# Redesigning a minibinder for 6-carboxy-5,6,7,8-tetrahydropterin synthase

The starting design was an 86-residue minibinder, modelled with its strands and neighboring loops resting against bacterial 6-carboxy-5,6,7,8-tetrahydropterin synthase.

Target sequence: MTASTGERELVTIELYKEAMKFSAGHFTIFSADRRERMHGHNFAVQVSITGEPDDNGMMGDYGQFKRIVSGLCAGLDEWFLLPGRSPHLKLRDDGECVYAEFAGRTLPFLRSEVQVLPIRNITVEELARYLCARLVDDGQVLAVAPIHALTVKVSSGPGQLGAASWRRGA

Starting binder sequence: SEEEEKKLKEKLKKEGKEIVKKLIKEGKFKYNLVIINFAKEIPEDAKVSPMTFNVDGKIYNVDYILDKKNKILRIIVNKGKEEEEQ

Here is the predicted structure of the unmutated complex.
Amino acid sequence: MTASTGERELVTIELYKEAMKFSAGHFTIFSADRRERMHGHNFAVQVSITGEPDDNGMMGDYGQFKRIVSGLCAGLDEWFLLPGRSPHLKLRDDGECVYAEFAGRTLPFLRSEVQVLPIRNITVEELARYLCARLVDDGQVLAVAPIHALTVKVSSGPGQLGAASWRRGA
Amino acid sequence: SEEEEKKLKEKLKKEGKEIVKKLIKEGKFKYNLVIINFAKEIPEDAKVSPMTFNVDGKIYNVDYILDKKNKILRIIVNKGKEEEEQ
Repeated sequence: MTASTGERELVTIELYKEAMKFSAGHFTIFSADRRERMHGHNFAVQVSITGEPDDNGMMGDYGQFKRIVSGLCAGLDEWFLLPGRSPHLKLRDDGECVYAEFAGRTLPFLRSEVQVLPIRNITVEELARYLCARLVDDGQVLAVAPIHALTVKVSSGPGQLGAASWRRGA
Repeated sequence: SEEEEKKLKEKLKKEGKEIVKKLIKEGKFKYNLVIINFAKEIPEDAKVSPMTFNVDGKIYNVDYILDKKNKILRIIVNKGKEEEEQ
């Protein structure tokens, strides 16, 4: 088989299901002194998984892939998202509230209403990077099948789509 | 060096698990989030060292925000999703 001479059969599956969505509040930060007002989106997530099918021509358990991705989405659903790595947003936690200070002004959030993500900005491209990293670093997806590459796409509505990829050995 | 990176990751992993245990004991997870600040500001070139721990059957995500010299600037602890539905 010519594929065994250092070439491997690779296939790609696309996952885009109703459960791969989350509704969240956010604002984009543009600079040290300009940001959006607080608002929300229905974010949709699509994942491309490239890897080696088994002897039955399957890329592992599709249901398990769907559950893993949907689980990550559920963890963001109905939260206000704050960028924990932003150089423009000071964050303080007093046990009941998270205080987000931007340009000398402070927004208080009940801790029960907010998630702080380890990204620079709550944008579709950064959310795509975050979700991609979680899929890879937590090891859940890579344990399902011999995965060579992942691409995560995040949409906040028509006309806006962010994407991030991971590739084995890159 | 690669050996220095490995030592740092092992140190952060050990300390991260102990941080989670302490926060649980102190009742800090009434909700899903705890933020521990060591610096007032995060530089643009900060990096992240993410980790996941299972403590008493629950999943905790610990994200270390580090400067370029690997000094801890912020720790973000999120209580992750529990065991997936069958």

The binder loop running from Lys28 to Leu33 lay along target Arg111 and Ser112. Binder Ile35, Asn37, Arg74 and Asn78 hydrogen-bonded to the target's backbone, while binder Ile42, Val48 and Ile65 gathered around target Arg85. Farther along, binder Asp63 formed a salt bridge with target Arg134.

All structures and binding outcomes here were computed, and none was measured in an experiment. Each variant was built on the best design so far, the incumbent, and compared with it.

## The binder's loops and tail

The first variant changed glutamate 84, a tail residue with no stable target contact, to methionine. Predicted affinity was essentially unchanged, and the starting design stayed. Met84 found no partner either, which probably explains the indifference. A salt bridge from binder Lys30 to target Glu96 disappeared at no evident cost.

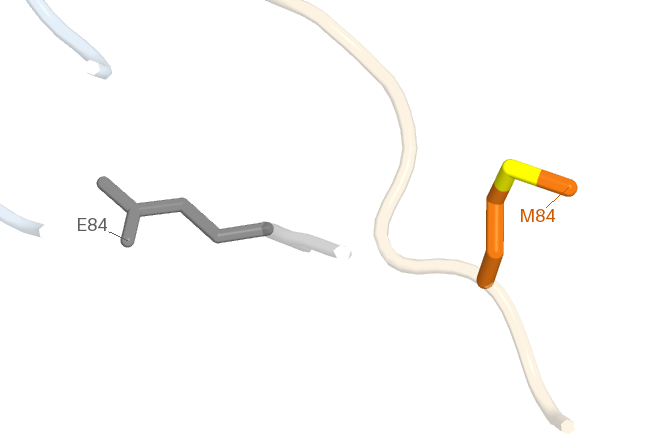
Glutamate 84 to methionine, with the old binder laid onto the new pose, the old side chain gray and the new one orange; target residues, blue in these close-ups, are too distant to appear. Only one of the repeated predictions is pictured each time, with dashes for its possible hydrogen bonds; the text follows the consensus of the predictions, so the two can differ.

Alanine 46, in a loop that only grazed target Arg85, was changed to isoleucine. The calculation strongly disfavored this variant and could not place it reliably on the target. A branched side chain may be too bulky here, where other binder residues already surround the arginine.

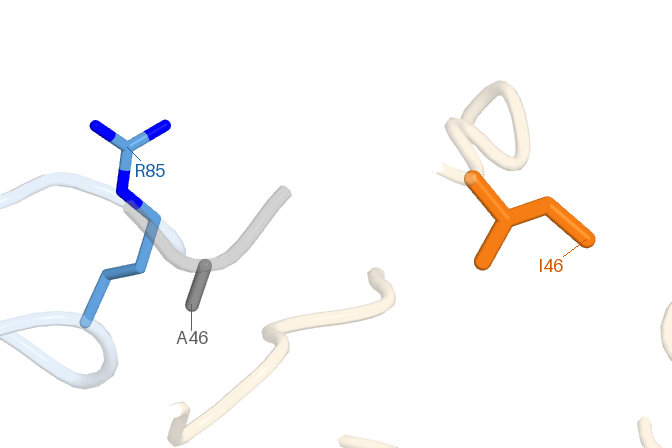
Alanine 46 to isoleucine, laid onto the earlier pose beside target Arg85.

Leucine 33 was changed to valine. The leucine had rested against target Val116 and made a backbone hydrogen bond to target Arg111. The variant ranked about level with the incumbent and was set aside. Valine preserved both interactions, suggesting that leucine's extra length added little. Binder Lys30 again lost its salt bridge.

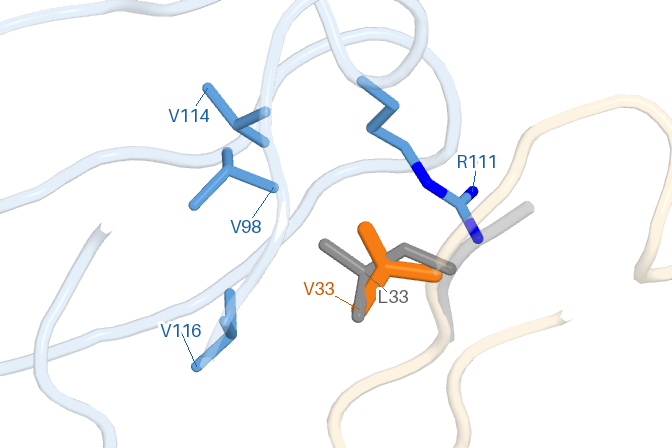
Leucine 33 to valine among target Val98, Arg111, Val114 and Val116.

Back in the tail, glutamate 85, which had no lasting contact with the target, became serine. The calculation showed no preference, so the glutamate stayed. Serine was equally unengaged, and a charge this far from the interface seemed dispensable.

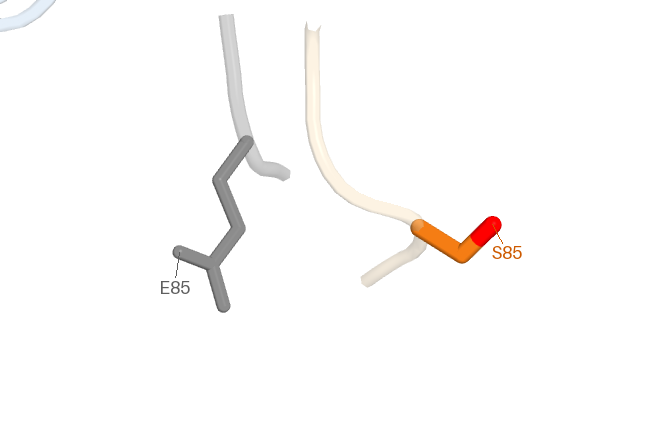
Glutamate 85 to serine, with the old binder laid onto the new pose and no target residue in range.

## The strands of the binding face

Arginine 74, on the binder's fourth strand, was changed to leucine. The arginine had hydrogen-bonded to the backbone of target Gly84 and leaned against target Leu91. Predicted affinity fell sharply, and no dependable binding mode emerged. Leucine is hydrophobic enough to suit Leu91, but its side chain cannot donate a hydrogen bond, a likely reason for the loss.

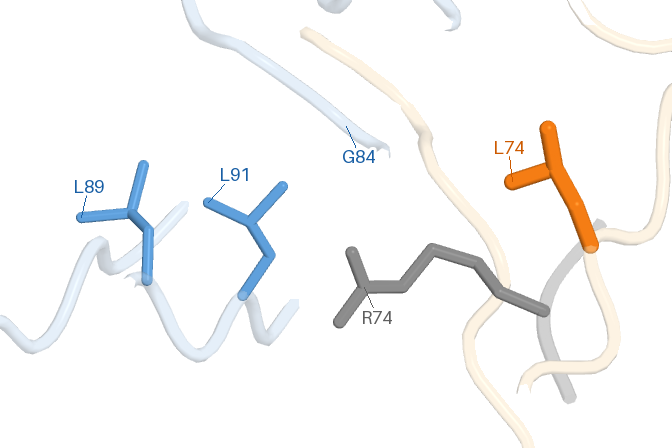
Arginine 74 to leucine, laid onto the earlier pose near target Gly84, Leu89 and Leu91.

On the first strand, isoleucine 35, whose backbone hydrogen-bonded to target Asp93, became tyrosine. This ranked worse and was dropped. Yet the ring lay against target Leu91, Arg92, Asp93 and Val98, and the tyrosine hydrogen-bonded to the backbone of Arg92 and Asp93. Those contacts do not explain the result, though accommodating a large ring may have strained the surrounding fit.

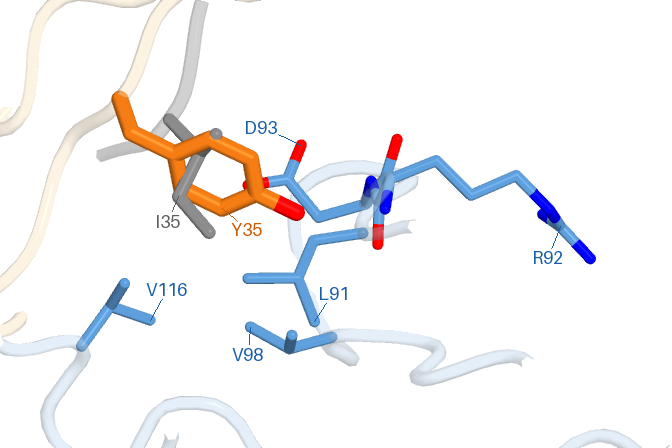
Isoleucine 35 to tyrosine beside target Leu91, Arg92, Asp93, Val98 and Val116.

Threonine 52, on the second strand and hydrogen-bonded to target Asp138, was changed to lysine. The change was computed to be highly unfavorable, leaving the binder's position uncertain. Although a positive charge would seem to complement aspartate, the site may need a short polar group, with lysine too long and flexible to take its place.

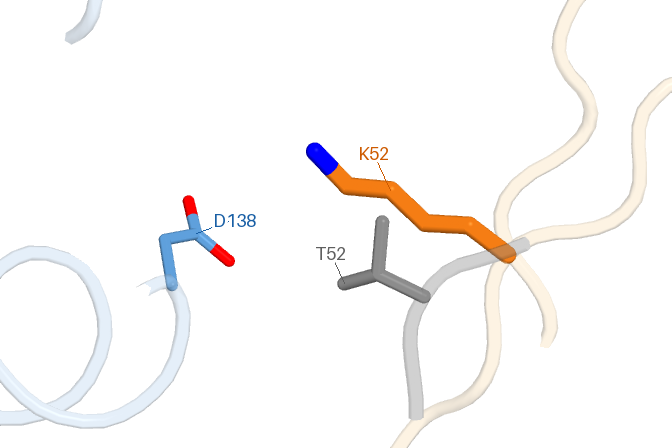
Threonine 52 to lysine near target Asp138.

Another variant changed arginine 74 to lysine, altering the side chain that reached target Gly84 and Leu91. It ranked far worse, without a trustworthy model of the complex. Since lysine retains the positive charge, charge alone appeared insufficient. Arginine's reach and its flat, hydrogen-bonding guanidinium group probably supplied what both lysine and leucine lacked.

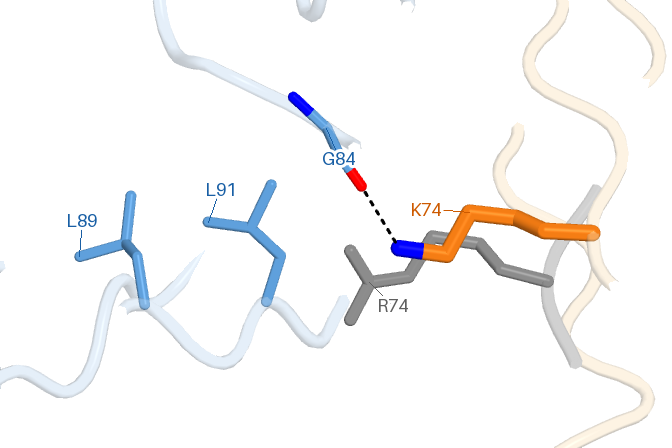
Arginine 74 to lysine near target Gly84, Leu89 and Leu91.

## Around target Arg111

Leucine 33, with its backbone bond to target Arg111 and side chain on target Val116, was changed to tryptophan. Predicted affinity was much lower, and the calculation settled on no convincing arrangement. Given that valine had been tolerated, the large indole probably exceeded the available space.

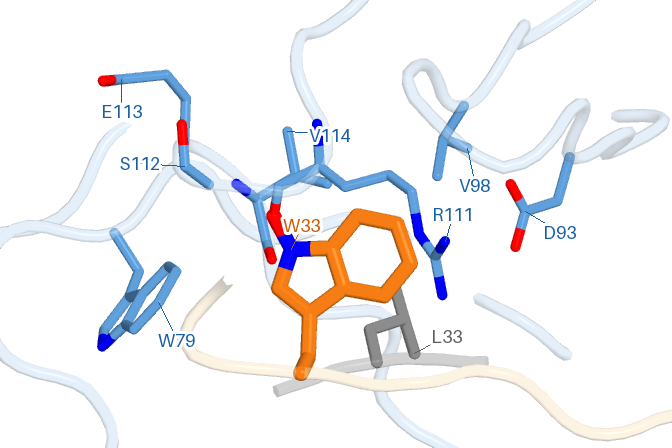
Leucine 33 to tryptophan amid target Trp79, Asp93, Val98 and Arg111 through Val114.

In the same loop, tyrosine 31 lay against target Arg111 and Ser112 and was changed to aspartate. The calculation favored this variant, which became the incumbent. Asp31 touched the same target residues, while the salt bridge from binder Lys30 to target Glu96 vanished. A negative charge beside Arg111 plausibly improved the electrostatics, although no salt bridge between them appeared.

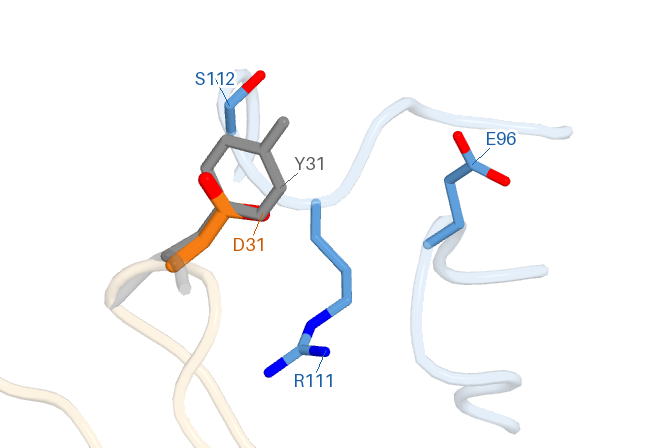
Tyrosine 31 to aspartate near target Glu96, Arg111 and Ser112.

## Across the face and out to the tail

With Asp31 in place, one variant combined aspartate 63 to asparagine with arginine 74 to lysine. Asp63, on the third strand, had touched target Pro118 and formed a salt bridge with target Arg134; Arg74 had engaged target Gly84 and Leu91. The pair ranked far worse and could not be positioned with confidence. Asparagine cannot form that salt bridge, but Lys74 alone had already been strongly disfavored, so the effect at position 63 remained unknown.

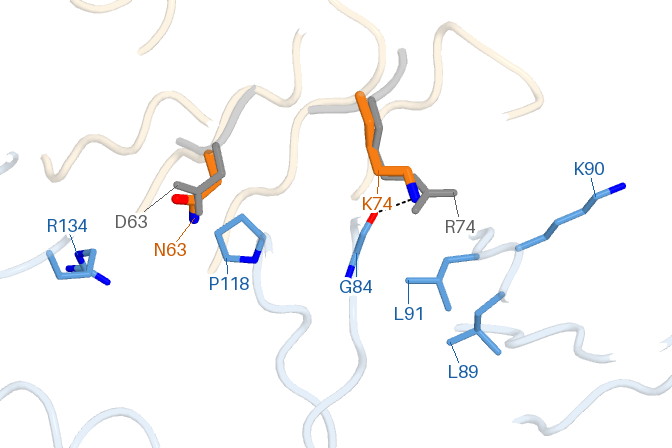
Aspartate 63 to asparagine and arginine 74 to lysine, with target Gly84, Leu89, Lys90, Leu91, Pro118 and Arg134.

Leucine 33 to tryptophan was then tried in the Asp31 design, again replacing a residue that met target Arg111 and Val116. The calculation heavily disfavored it and gave no reliable placement. Removing the nearby tyrosine had apparently not made room for the indole.

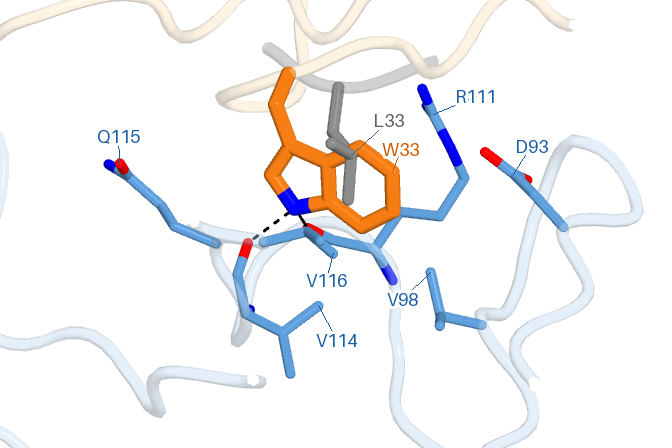
Leucine 33 to tryptophan near target Asp93, Val98, Arg111, Val114, Gln115 and Val116.

Glutamate 85, still without a steady partner on the target, was changed to aspartate. Predicted affinity held roughly constant, and the incumbent remained. Asp85 also stayed free, consistent with a tail outside the interface. Elsewhere, binder Asp31 lost contact with target Ser112 without apparent penalty.

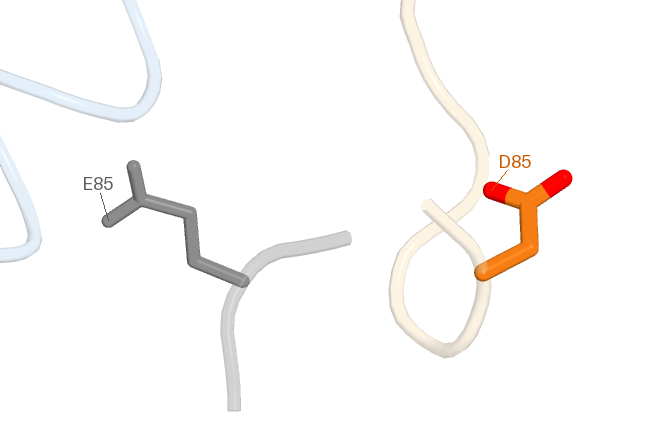
Glutamate 85 to aspartate, with the old binder laid onto the new pose and no target residue close enough to draw.

## Around target Arg134

Proline 50, on the second strand, only brushed target Arg134 and was changed to leucine. Predicted affinity was higher, and Leu50 joined Asp31 in the incumbent. The leucine nestled against target Pro118, Ala133 and Arg134, and binder Met51 gained a backbone hydrogen bond to Arg134. Leucine likely covered nonpolar surface that proline could not reach, and removing proline's ring may also have let the strand settle closer.

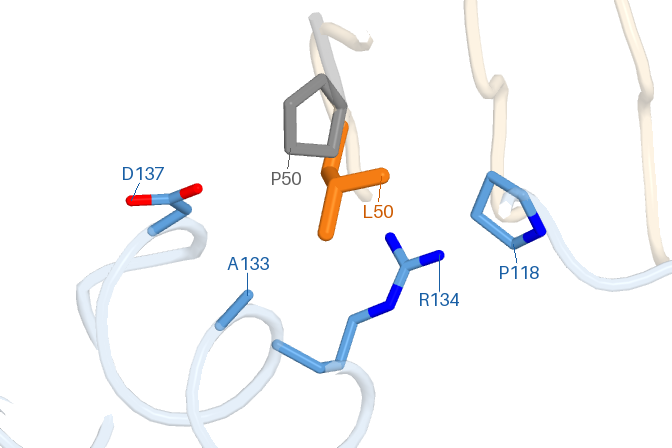
Proline 50 to leucine beside target Pro118, Ala133, Arg134 and Asp137.

Asparagine 61, which rested on target Arg134 from the third strand, became phenylalanine. The variant ranked about the same and was not kept. Phe61 also lay on Arg134, perhaps simply exchanging one adequate contact for another. New salt bridges from binder Lys9 and Lys13 to target Asp137 and Asp138, respectively, brought no clear predicted gain.

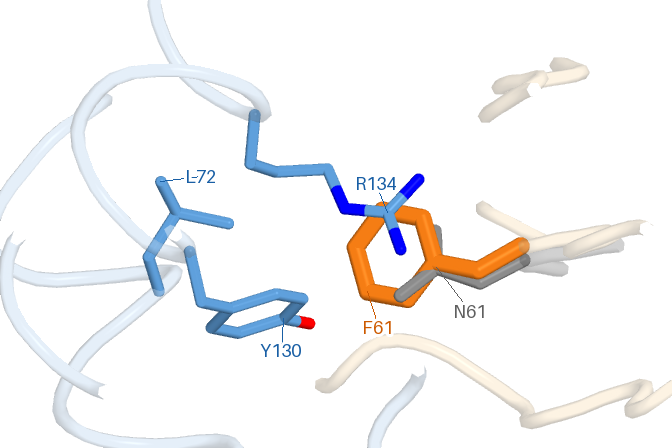
Asparagine 61 to phenylalanine near target Leu72, Tyr130 and Arg134.

## Between target Val116 and Leu72

Isoleucine 35 was changed to leucine. In the incumbent, it touched target Asp93 and Val98 and retained its backbone bond to Asp93. The change was computed to be neutral, so isoleucine stayed. Leucine kept the Asp93 interactions but traded Val98 for target Val116, and binder Ile76 picked up target Pro118. The site seemed to accept either aliphatic shape more readily than tyrosine's ring.

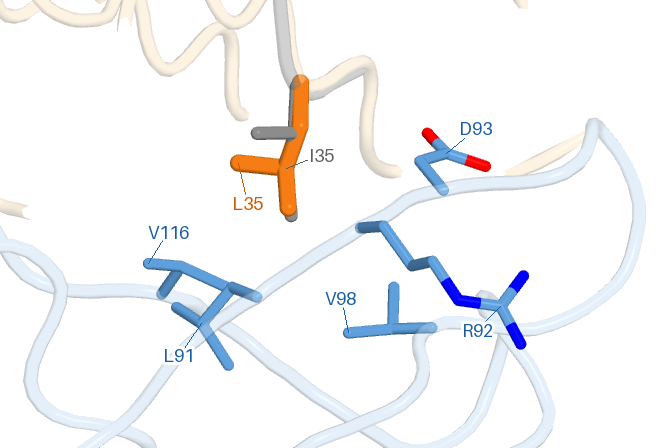
Isoleucine 35 to leucine among target Leu91, Arg92, Asp93, Val98 and Val116.

Leucine 33 to glycine was paired with asparagine 61 to phenylalanine. Leu33 had contacted target Val116 and bonded through its backbone to target Arg111, while Asn61 had leaned on target Arg134. The variant ranked better, and both changes were kept. Gly33 gave up Val116 but held the backbone bond, Phe61 reached target Leu72 as well as Arg134, and binder Ile76 gained target Pro118. Phe61 alone had been neutral, which points to glycine or to the combination; glycine was never tried alone. Less bulk at position 33 may have allowed a closer fit.

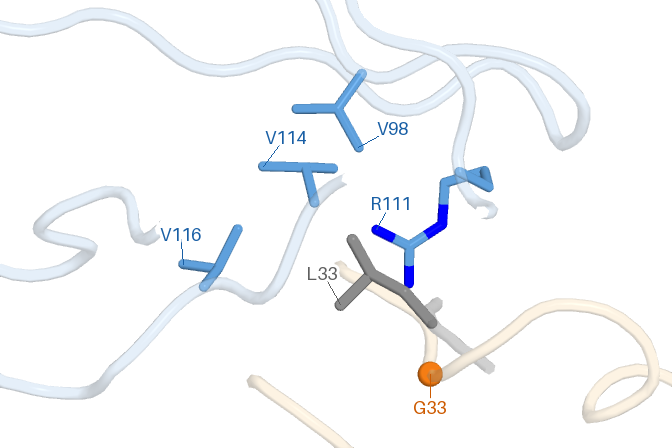
Leucine 33 to glycine beside target Val98, Arg111, Val114 and Val116.

## What the target wants

The best design overall carried Asp31, Gly33, Leu50 and Phe61. It ranked far better than the start, and its interface was predicted with confidence.

Final binder sequence: SEEEEKKLKEKLKKEGKEIVKKLIKEGKFKDNGVIINFAKEIPEDAKVSLMTFNVDGKIYFVDYILDKKNKILRIIVNKGKEEEEQ

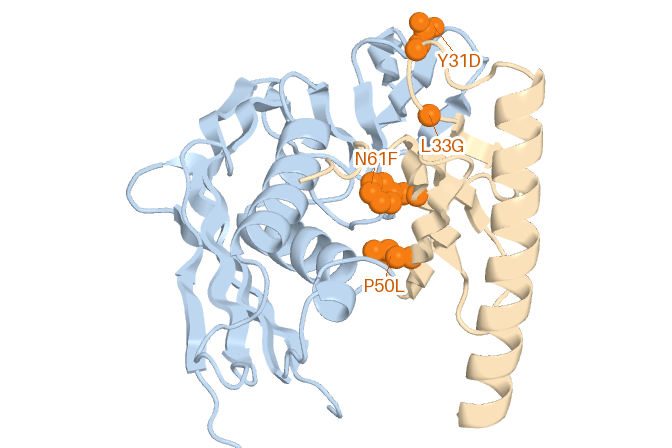
The final complex, with the target pale blue, the binder pale orange and the changed side chains as orange spheres.

The predictions favor a binder that meets the target's exposed backbone with well-placed hydrogen bonds. Binder Arg74, reaching target Gly84, tolerated neither leucine nor lysine. Binder Asn37 and Asn78 made similar bonds to target Leu91 and Val116, though they were never varied.

Beside target Arg111, the calculations prefer aspartate to tyrosine at binder position 31, and a modest side chain or none at 33, where the backbone bond seemed to matter most. Position 35 suits isoleucine or leucine. Around target Pro118 and Arg134, they favor leucine at binder position 50, with Phe61 helpful, if at all, only alongside Gly33. Binder Thr52 is best kept short and polar near target Asp137 and Asp138, and the Asp63 salt bridge is sensible to retain, although its contribution was not isolated.

The predictions argue against extra bulk at binder positions 33, 35 and 46, and against lysine at 52 or 74. Changes at tail positions 84 and 85 made no appreciable difference.